# Side-chain changes in a nanobody against an MbtH domain protein

The target is a small bacterial protein containing an MbtH domain, a family known for partnering with nonribosomal peptide synthetases.

Target sequence: MSWGDETTVFDVVINHEEQYSIWPSYKPIPEGWRAVGRQGPKAECLAYIDEVWTDMRPLSLRRAMEAREAGGDAPAAQ

The site spans strand residues, including Gln19 to Pro24, a helix bearing Leu46, Ile49 and Asp50, and a loop running from Trp53 to Pro58. Much of it is hydrophobic.

Starting nanobody: QVQLAESGGGLVQPGGSLRLSCSASGGIFINFRGGWYRQAPGKQRELVASIVGLLIELTNYADSVKGRFTISRDNVEKRVYLEMNNLKPEDTAVYYCNARAGRRDYWGQGTQVTVSS

Computed backbone of the complex, before any changes:
Amino acid sequence: MSWGDETTVFDVVINHEEQYSIWPSYKPIPEGWRAVGRQGPKAECLAYIDEVWTDMRPLSLRRAMEAREAGGDAPAAQ
Amino acid sequence: QVQLAESGGGLVQPGGSLRLSCSASGGIFINFRGGWYRQAPGKQRELVASIVGLLIELTNYADSVKGRFTISRDNVEKRVYLEMNNLKPEDTAVYYCNARAGRRDYWGQGTQVTVSS
Repeated sequence: MSWGDETTVFDVVINHEEQYSIWPSYKPIPEGWRAVGRQGPKAECLAYIDEVWTDMRPLSLRRAMEAREAGGDAPAAQ
Repeated sequence: QVQLAESGGGLVQPGGSLRLSCSASGGIFINFRGGWYRQAPGKQRELVASIVGLLIELTNYADSVKGRFTISRDNVEKRVYLEMNNLKPEDTAVYYCNARAGRRDYWGQGTQVTVSS
């Protein structure tokens, strides 16, 4: 199945780990994902994701690493 | 420091198979938008295969490899693969893994694939 048709409209969707994907706009969004409010052709949705998803680590990993660093005195991530 | 690492290249006879693997160091997760490109000496680098999307998977292939090559990924292991079957001398090239994150393209150093008797 070709979802890359120039006429297909996609939603940009996000999950609880702040990871993004695209999803055909005519289908219900699956559990665990929500629309961010951006729609369009595949290329436009991917360009939007390029702009906004700059740290691709899952949120839980980011929080764990930030908590370790905020614990204070780790010398230089040495 | 963020780098992509390819493995699985080598010398193979015509009709043979290879599997290339790509992983990221330094926290890049290549699961969303990854791909394989190749460049033969004196030729332009060309797209071989791409994969995009976490929730839905969209794949694309160069016409010259359709039916012989398969891109796939393992979201648990954070790897992207290229299964290459029925290899031909024309497939000889350096193969590069690519990922796109934050409007940046990341590239590996490449792995040589040589198809020769």

Both chains are numbered sequentially, without an antibody numbering scheme. Every structure here was a computer model, and effects on binding were predicted from those models rather than measured. Each variant was made from, and compared with, the best design so far, called the working design.

## Leucine 55 to glutamate, glycine 102 to glutamate

Predicted affinity decreased sharply with these two glutamates. In CDR2, Leu55 had rested against target Trp23, Pro30 and Trp33, with a backbone hydrogen bond to Ser21, while CDR3 Gly102 lay near target Asp50. A charge could have been unwelcome in either place, but the variant could not be positioned reliably.

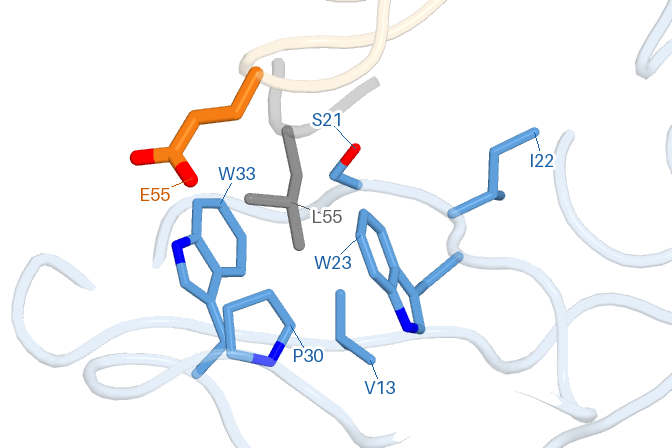
Leucine 55 to glutamate, overlaid on the earlier pose near target Trp23, Pro30 and Trp33, with the old side chain gray, the new one orange and target residues blue. Dashes in these pictures mark polar contacts in a single prediction; the discussion ignores those that don't recur across predictions.

## Phenylalanine 32 to leucine

With leucine at position 32, the nanobody was expected to be a weaker binder. The CDR1 phenylalanine had packed against target Leu46, Ile49, Trp53 and Met56. The new binding geometry was uncertain, but leucine is also hydrophobic, so the ring's size and shape probably mattered.

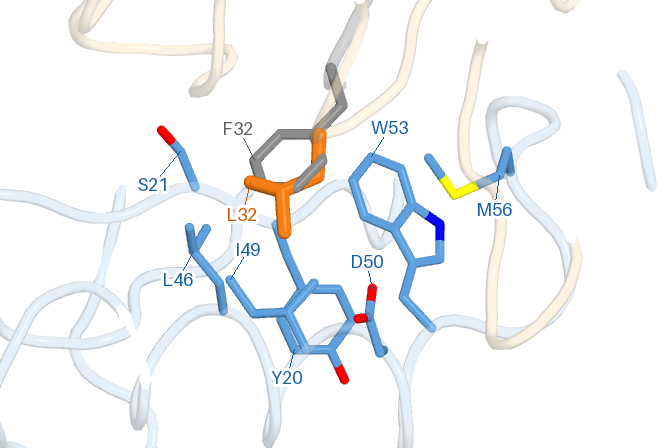
Phenylalanine 32 to leucine, with target Leu46, Ile49, Trp53 and Met56.

## Glycine 27 to arginine, phenylalanine 32 to isoleucine, arginine 33 to serine

These CDR1 changes decreased predicted affinity and left no dependable model of the complex. Gly27 had only brushed target Arg57, whereas Arg33 had lain against target Leu46 and formed a salt bridge with Asp50. Losing that charge pair or the Phe32 ring could have contributed.

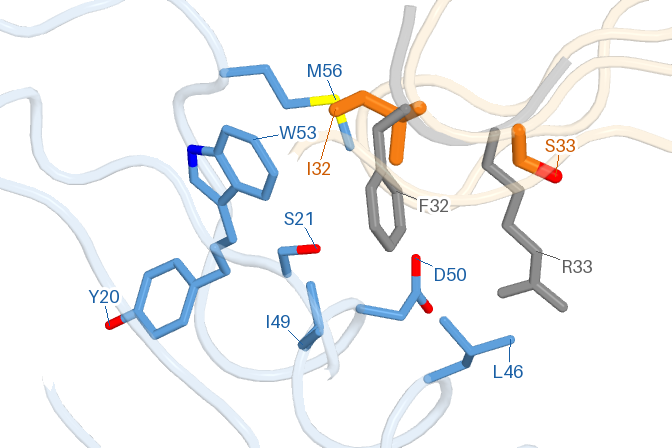
Phenylalanine 32 to isoleucine and arginine 33 to serine, near target Leu46, Asp50 and Trp53.

## Glycine 53 to aspartate, leucine 55 to phenylalanine, arginine 103 to phenylalanine

A much weaker binder was expected from this combination. Gly53 had sat close to target Ser21, and Arg103 against target Asp50. Larger side chains at 53 and 55 may have crowded CDR2 against the target strand, though the pose was too uncertain to tell.

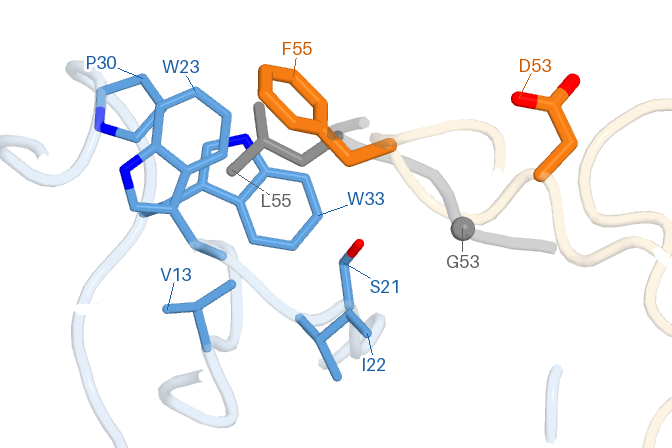
Glycine 53 to aspartate and leucine 55 to phenylalanine, near target Ser21, Trp23 and Trp33.

## Leucine 54 to isoleucine, leucine 55 to asparagine, arginine 103 to serine

Predicted affinity decreased steeply, and no trustworthy pose emerged. Leu54 had packed against target Gln19 and Trp33 and, like Leu55, made a backbone hydrogen bond to Ser21. Altering both leucines plausibly disturbed that arrangement, although removing Arg103 from beside target Asp50 may also have mattered.

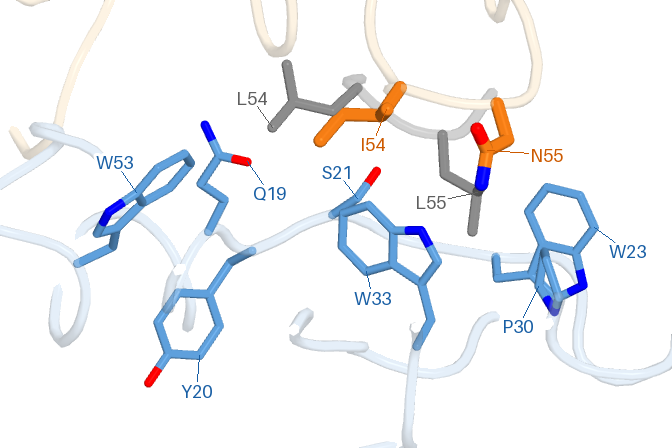
Leucine 54 to isoleucine and leucine 55 to asparagine, near target Gln19, Ser21 and Trp33.

## Leucine 58 to arginine, arginine 100 to histidine

This variant was expected to be a weaker binder. Leu58 had contacted target Trp3, Ile22 and Lys42, a nonpolar patch with a positive charge that might repel arginine. Histidine, being mostly neutral, was unlikely to keep the salt bridge from Arg100 to target Asp50. Neither idea could be checked, because the placement was unreliable.

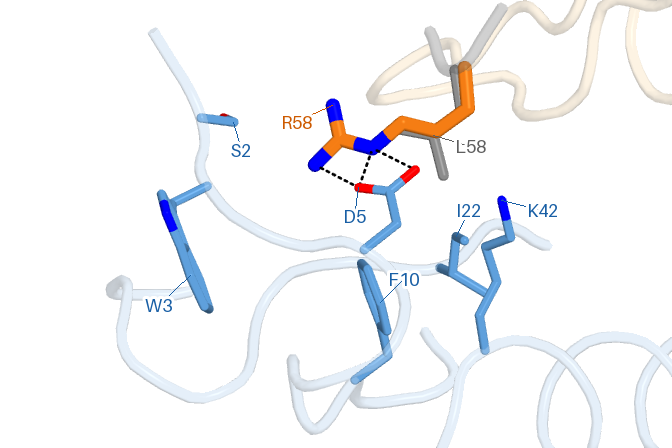
Leucine 58 to arginine, with target Trp3, Ile22 and Lys42.

## Asparagine 31 to phenylalanine

Phenylalanine at position 31 increased predicted affinity and entered the working design. Neither the old nor the new residue touched the target consistently, but neighboring Phe32 gained packing against target Ser21. The benefit may have been indirect, through the shape of CDR1.

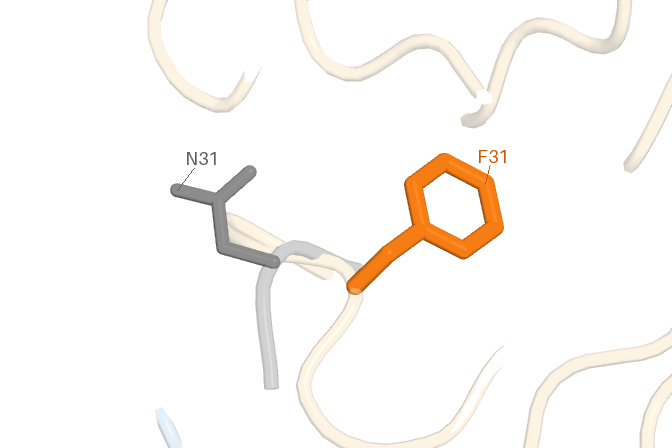
Asparagine 31 to phenylalanine, with no target residue close enough to draw.

## Isoleucine 30 to asparagine

Predicted affinity was essentially unchanged by asparagine at position 30, and the change was not kept. Both side chains merely grazed target Gln19, Trp53 and Met56, so there was probably little packing to lose.

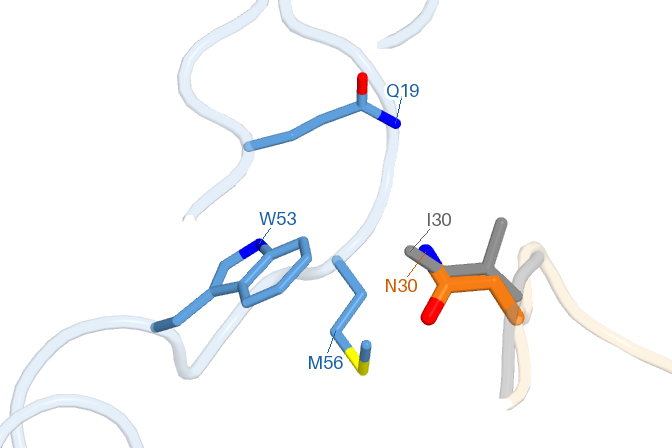
Isoleucine 30 to asparagine, beside target Gln19, Trp53 and Met56.

## Isoleucine 28 to tryptophan, isoleucine 30 to leucine, alanine 101 to phenylalanine

Together, these changes gave what was expected to be a stronger binder, and it became the working design. Ile28 had lacked any lasting contact, but Trp28 lay across target Met56, Arg57, Pro58 and Leu61. Leu30 settled against target Trp53. In CDR3, Ala101 had reached only target Met56, whereas Phe101 covered Trp53 through Met56. The nanobody's Phe29 also picked up packing on Met56.

Meanwhile, Arg100 and Arg103 lost their packing against target Asp50, and Arg103 lost a salt bridge to target Glu51. Broader coverage of the target loop apparently outweighed those losses, though no single change could be credited.

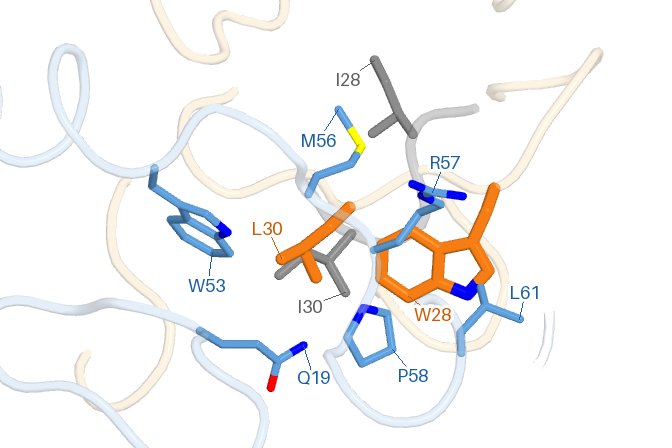
Isoleucine 28 to tryptophan and isoleucine 30 to leucine, with the old binder overlaid on the new pose, near target Trp53, Met56, Pro58 and Leu61.

## Phenylalanine 32 to valine, leucine 58 to serine, tyrosine 106 to arginine

The three changes brought a large decrease in predicted affinity. Val32 reached only target Trp53, giving up Ser21, Leu46 and Ile49. Ser58 hydrogen bonded to target Lys42 but abandoned the leucine's packing around Trp3, Phe10 and Ile22. Arg106 lost the tyrosine's faint touch on target Met56, and nanobody residues 28, 30 and 33 also shed contacts. The new hydrogen bond seemed poor compensation for so much packing.

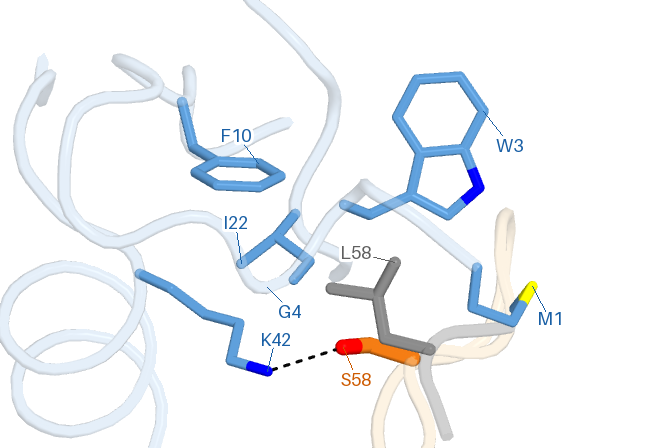
Leucine 58 to serine, with target Trp3, Phe10, Ile22 and Lys42.

## Leucine 30 to tryptophan, glycine 102 to lysine, tyrosine 106 to valine

Predicted affinity decreased for this set. Trp30 extended beyond target Trp53 to Met56 and Pro58, and hydrogen bonded to the Met56 backbone. Lys102 met target Thr54, Arg103 regained target Asp50, and Val106 made no lasting contact. However, Phe29 lost target Met56, and Phe101 lost target Trp53 and Thr54. The bulkier newcomers may have displaced rings that were already well seated.

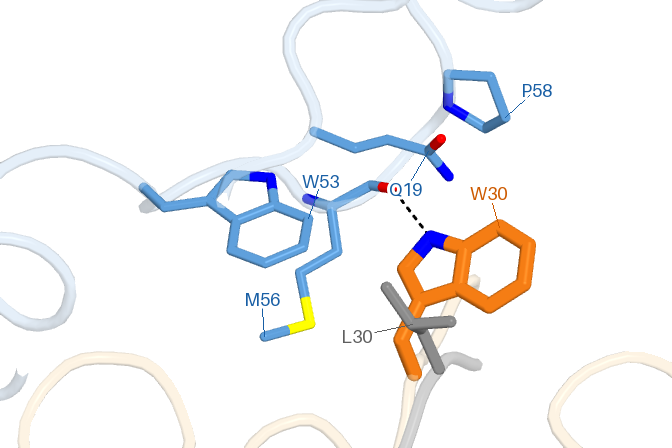
Leucine 30 to tryptophan, with target Trp53, Met56 and Pro58.

## Tryptophan 28 to phenylalanine, arginine 33 to lysine

This pair increased predicted affinity, and both changes were carried forward. Phe28 covered the same target residues as tryptophan had, from Met56 to Pro58 along with Leu61. Lys33 kept the salt bridge to target Asp50 without the arginine's packing on Leu46, and Leu58 lost target Trp3. The smaller ring evidently sufficed, but the contacts did not explain the gain.

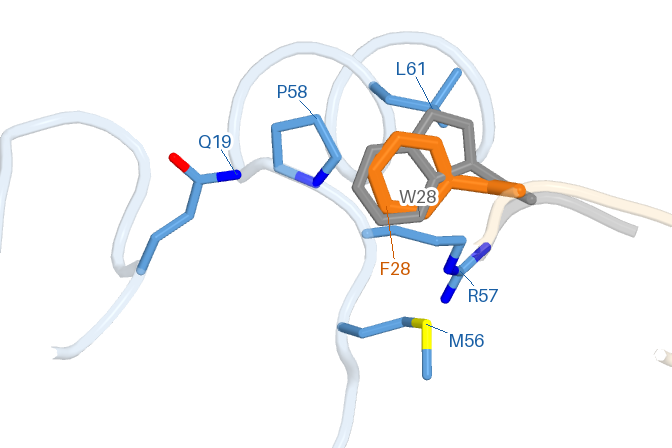
Tryptophan 28 to phenylalanine, with target Met56, Arg57, Pro58 and Leu61.

## Phenylalanine 28 to serine, phenylalanine 29 to asparagine, tyrosine 106 to tryptophan

The result was expected to be a far weaker binder. Ser28 retained only target Pro58. Asn29 traded the ring's packing on target Met56 for contact with Trp53 and hydrogen bonds to Gln19 and the Met56 backbone. Trp106, like tyrosine, hardly reached the target. Lost aromatic coverage was the likely cost, since new hydrogen bonds often just replace bonds to water.

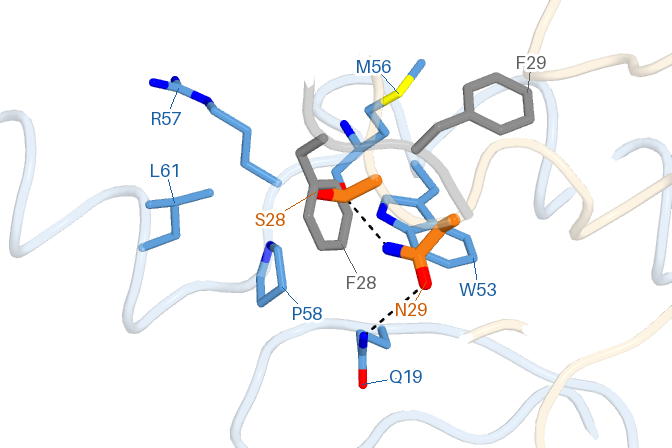
Phenylalanine 28 to serine and phenylalanine 29 to asparagine, near target Gln19, Met56 and Pro58.

## Phenylalanine 32 to alanine, leucine 55 to isoleucine, glycine 102 to valine

Predicted affinity decreased greatly, and the modelled complex was unreliable. Alanine removed the ring that had faced the target helix, while valine added bulk near target Asp50. Isoleucine branches closer to the backbone than leucine and may have fitted poorly between target Trp23 and Trp33. Their separate effects were unknown.

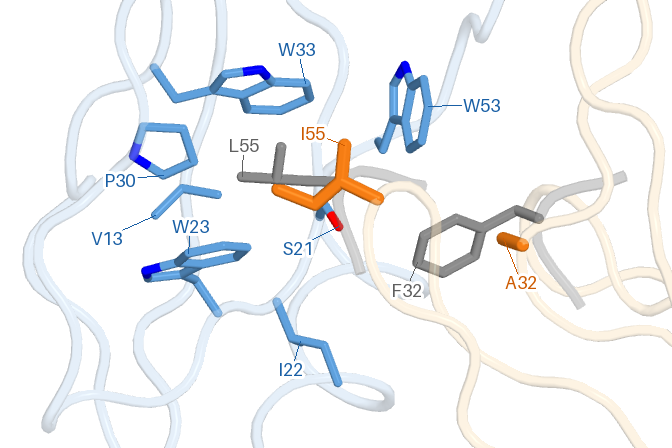
Phenylalanine 32 to alanine and leucine 55 to isoleucine, near target Trp23, Trp33 and Trp53.

## Phenylalanine 101 to serine

Serine at position 101 was expected to make a weaker binder. Where the ring had spanned target Trp53 through Met56, serine only skimmed Met56. Phe32 gained contact with that methionine as Phe29 lost it, and Arg100 formed a salt bridge to target Asp50. Made alone, this change supported a real contribution from the Phe101 ring in the models.

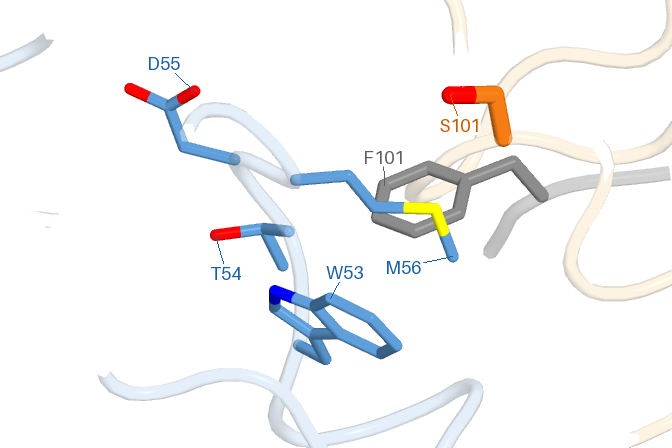
Phenylalanine 101 to serine, with target Trp53, Thr54, Asp55 and Met56.

## Arginine 104 to leucine

Leucine at position 104 left predicted affinity about the same and was not adopted. Arginine had barely reached target Thr54, and leucine made no regular contact, consistent with a CDR3 position at the edge of the interface.

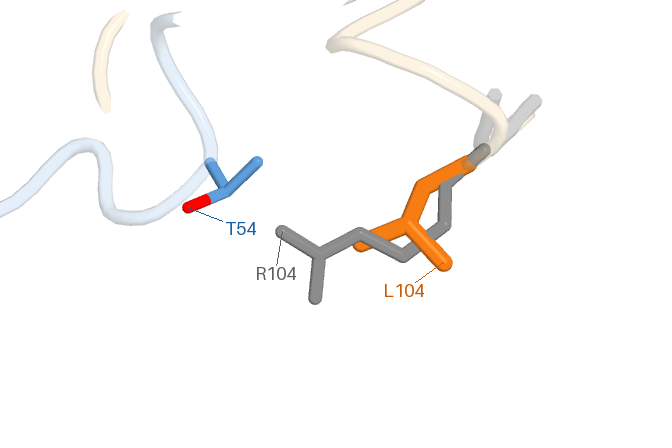
Arginine 104 to leucine, near target Thr54.

## Phenylalanine 32 to leucine, phenylalanine 101 to valine

Replacing both rings caused a large decrease in predicted affinity. Leu32 held only target Trp53, and Val101 only target Met56. Smaller hydrophobic side chains apparently could not span the surfaces that the phenylalanines had covered.

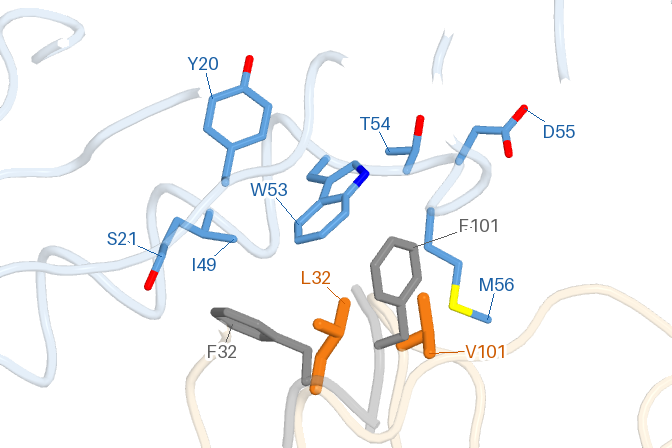
Phenylalanine 32 to leucine and phenylalanine 101 to valine, near target Ile49, Trp53 and Met56.

## Leucine 58 to isoleucine, phenylalanine 101 to leucine

A weaker binder was expected from these two changes. Ile58 preserved packing on target Phe10, Ile22 and Lys42 and added Trp3, although nearby Ile56 lost target Pro24. Leu101 kept target Trp53 and Met56 but missed Thr54 and Asp55. Incomplete coverage of that loop fitted the other replacements of Phe101, though Ile58 may have shared the cost.

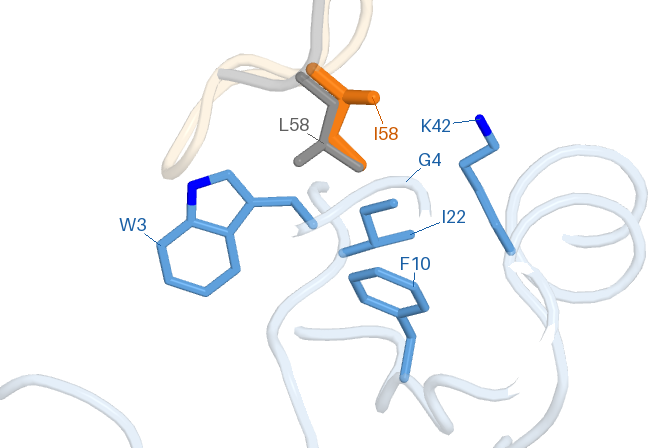
Leucine 58 to isoleucine, with target Trp3, Phe10, Ile22 and Lys42.

## Leucine 30 to valine, phenylalanine 32 to tyrosine

With valine and tyrosine in CDR1, predicted affinity decreased. Val30 touched target Met56 as well as Trp53. Tyr32 kept target Ile49 and Trp53 but lost Ser21 and Leu46, and Leu58 lost target Phe10. The added hydroxyl may have shifted the ring, although tyrosine was never tested alone.

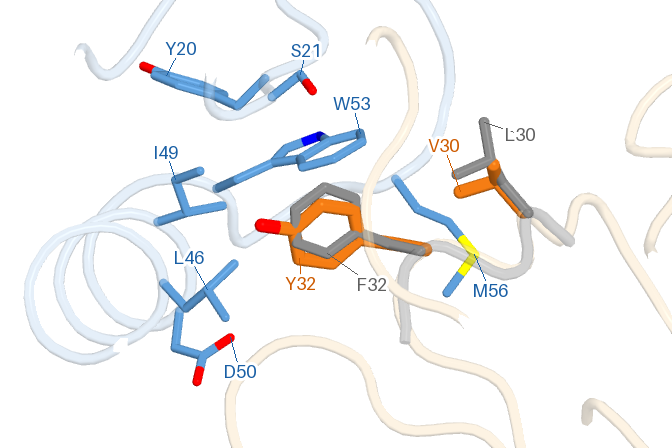
Leucine 30 to valine and phenylalanine 32 to tyrosine, near target Ser21, Leu46, Ile49 and Trp53.

## The final design and what the target wants

The best design overall carried isoleucine 28 to phenylalanine, isoleucine 30 to leucine, asparagine 31 to phenylalanine, arginine 33 to lysine and alanine 101 to phenylalanine. It was expected to be a much stronger binder than the starting nanobody, with moderate confidence in its modelled interface.

Final sequence: QVQLAESGGGLVQPGGSLRLSCSASGGFFLFFKGGWYRQAPGKQRELVASIVGLLIELTNYADSVKGRFTISRDNVEKRVYLEMNNLKPEDTAVYYCNARFGRRDYWGQGTQVTVSS

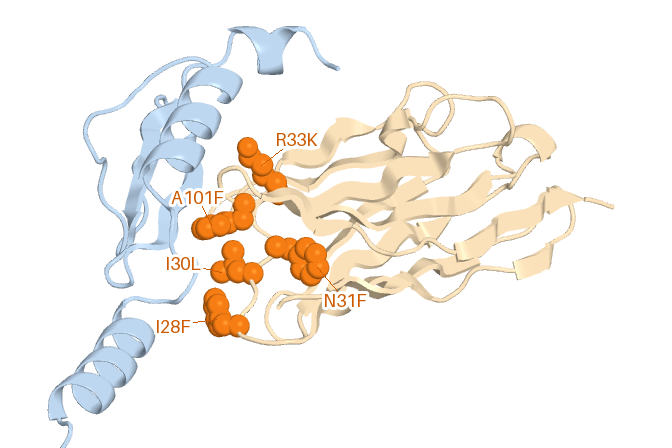
The final complex, with the target pale blue, the nanobody pale orange and side chains that differ from the start as orange spheres.

The predictions favored broad aromatic packing on the target's helix and adjoining loop. The clearest preferences were for phenylalanine at nanobody position 32, against target Ser21, Leu46, Ile49 and Trp53, and at 101, across target Trp53 through Met56. Rings at 28 and 29 covered target Met56, with Phe28 continuing to Leu61. Leu30 added contact with target Trp53, and Phe31 seemed to help indirectly. A positive side chain at 33 paired with target Asp50.

Along the target strand, the predictions favored keeping CDR2 hydrophobic, with Leu54 and Leu55 making backbone hydrogen bonds to target Ser21, and Ile56 and Leu58 packing around target Ile22. Every variant that replaced Leu55 had much lower predicted affinity, although each carried other changes too.

The models argued against removing the rings at 32 and 101, trading hydrophobic coverage for scattered hydrogen bonds, and adding bulk that unseated neighboring side chains.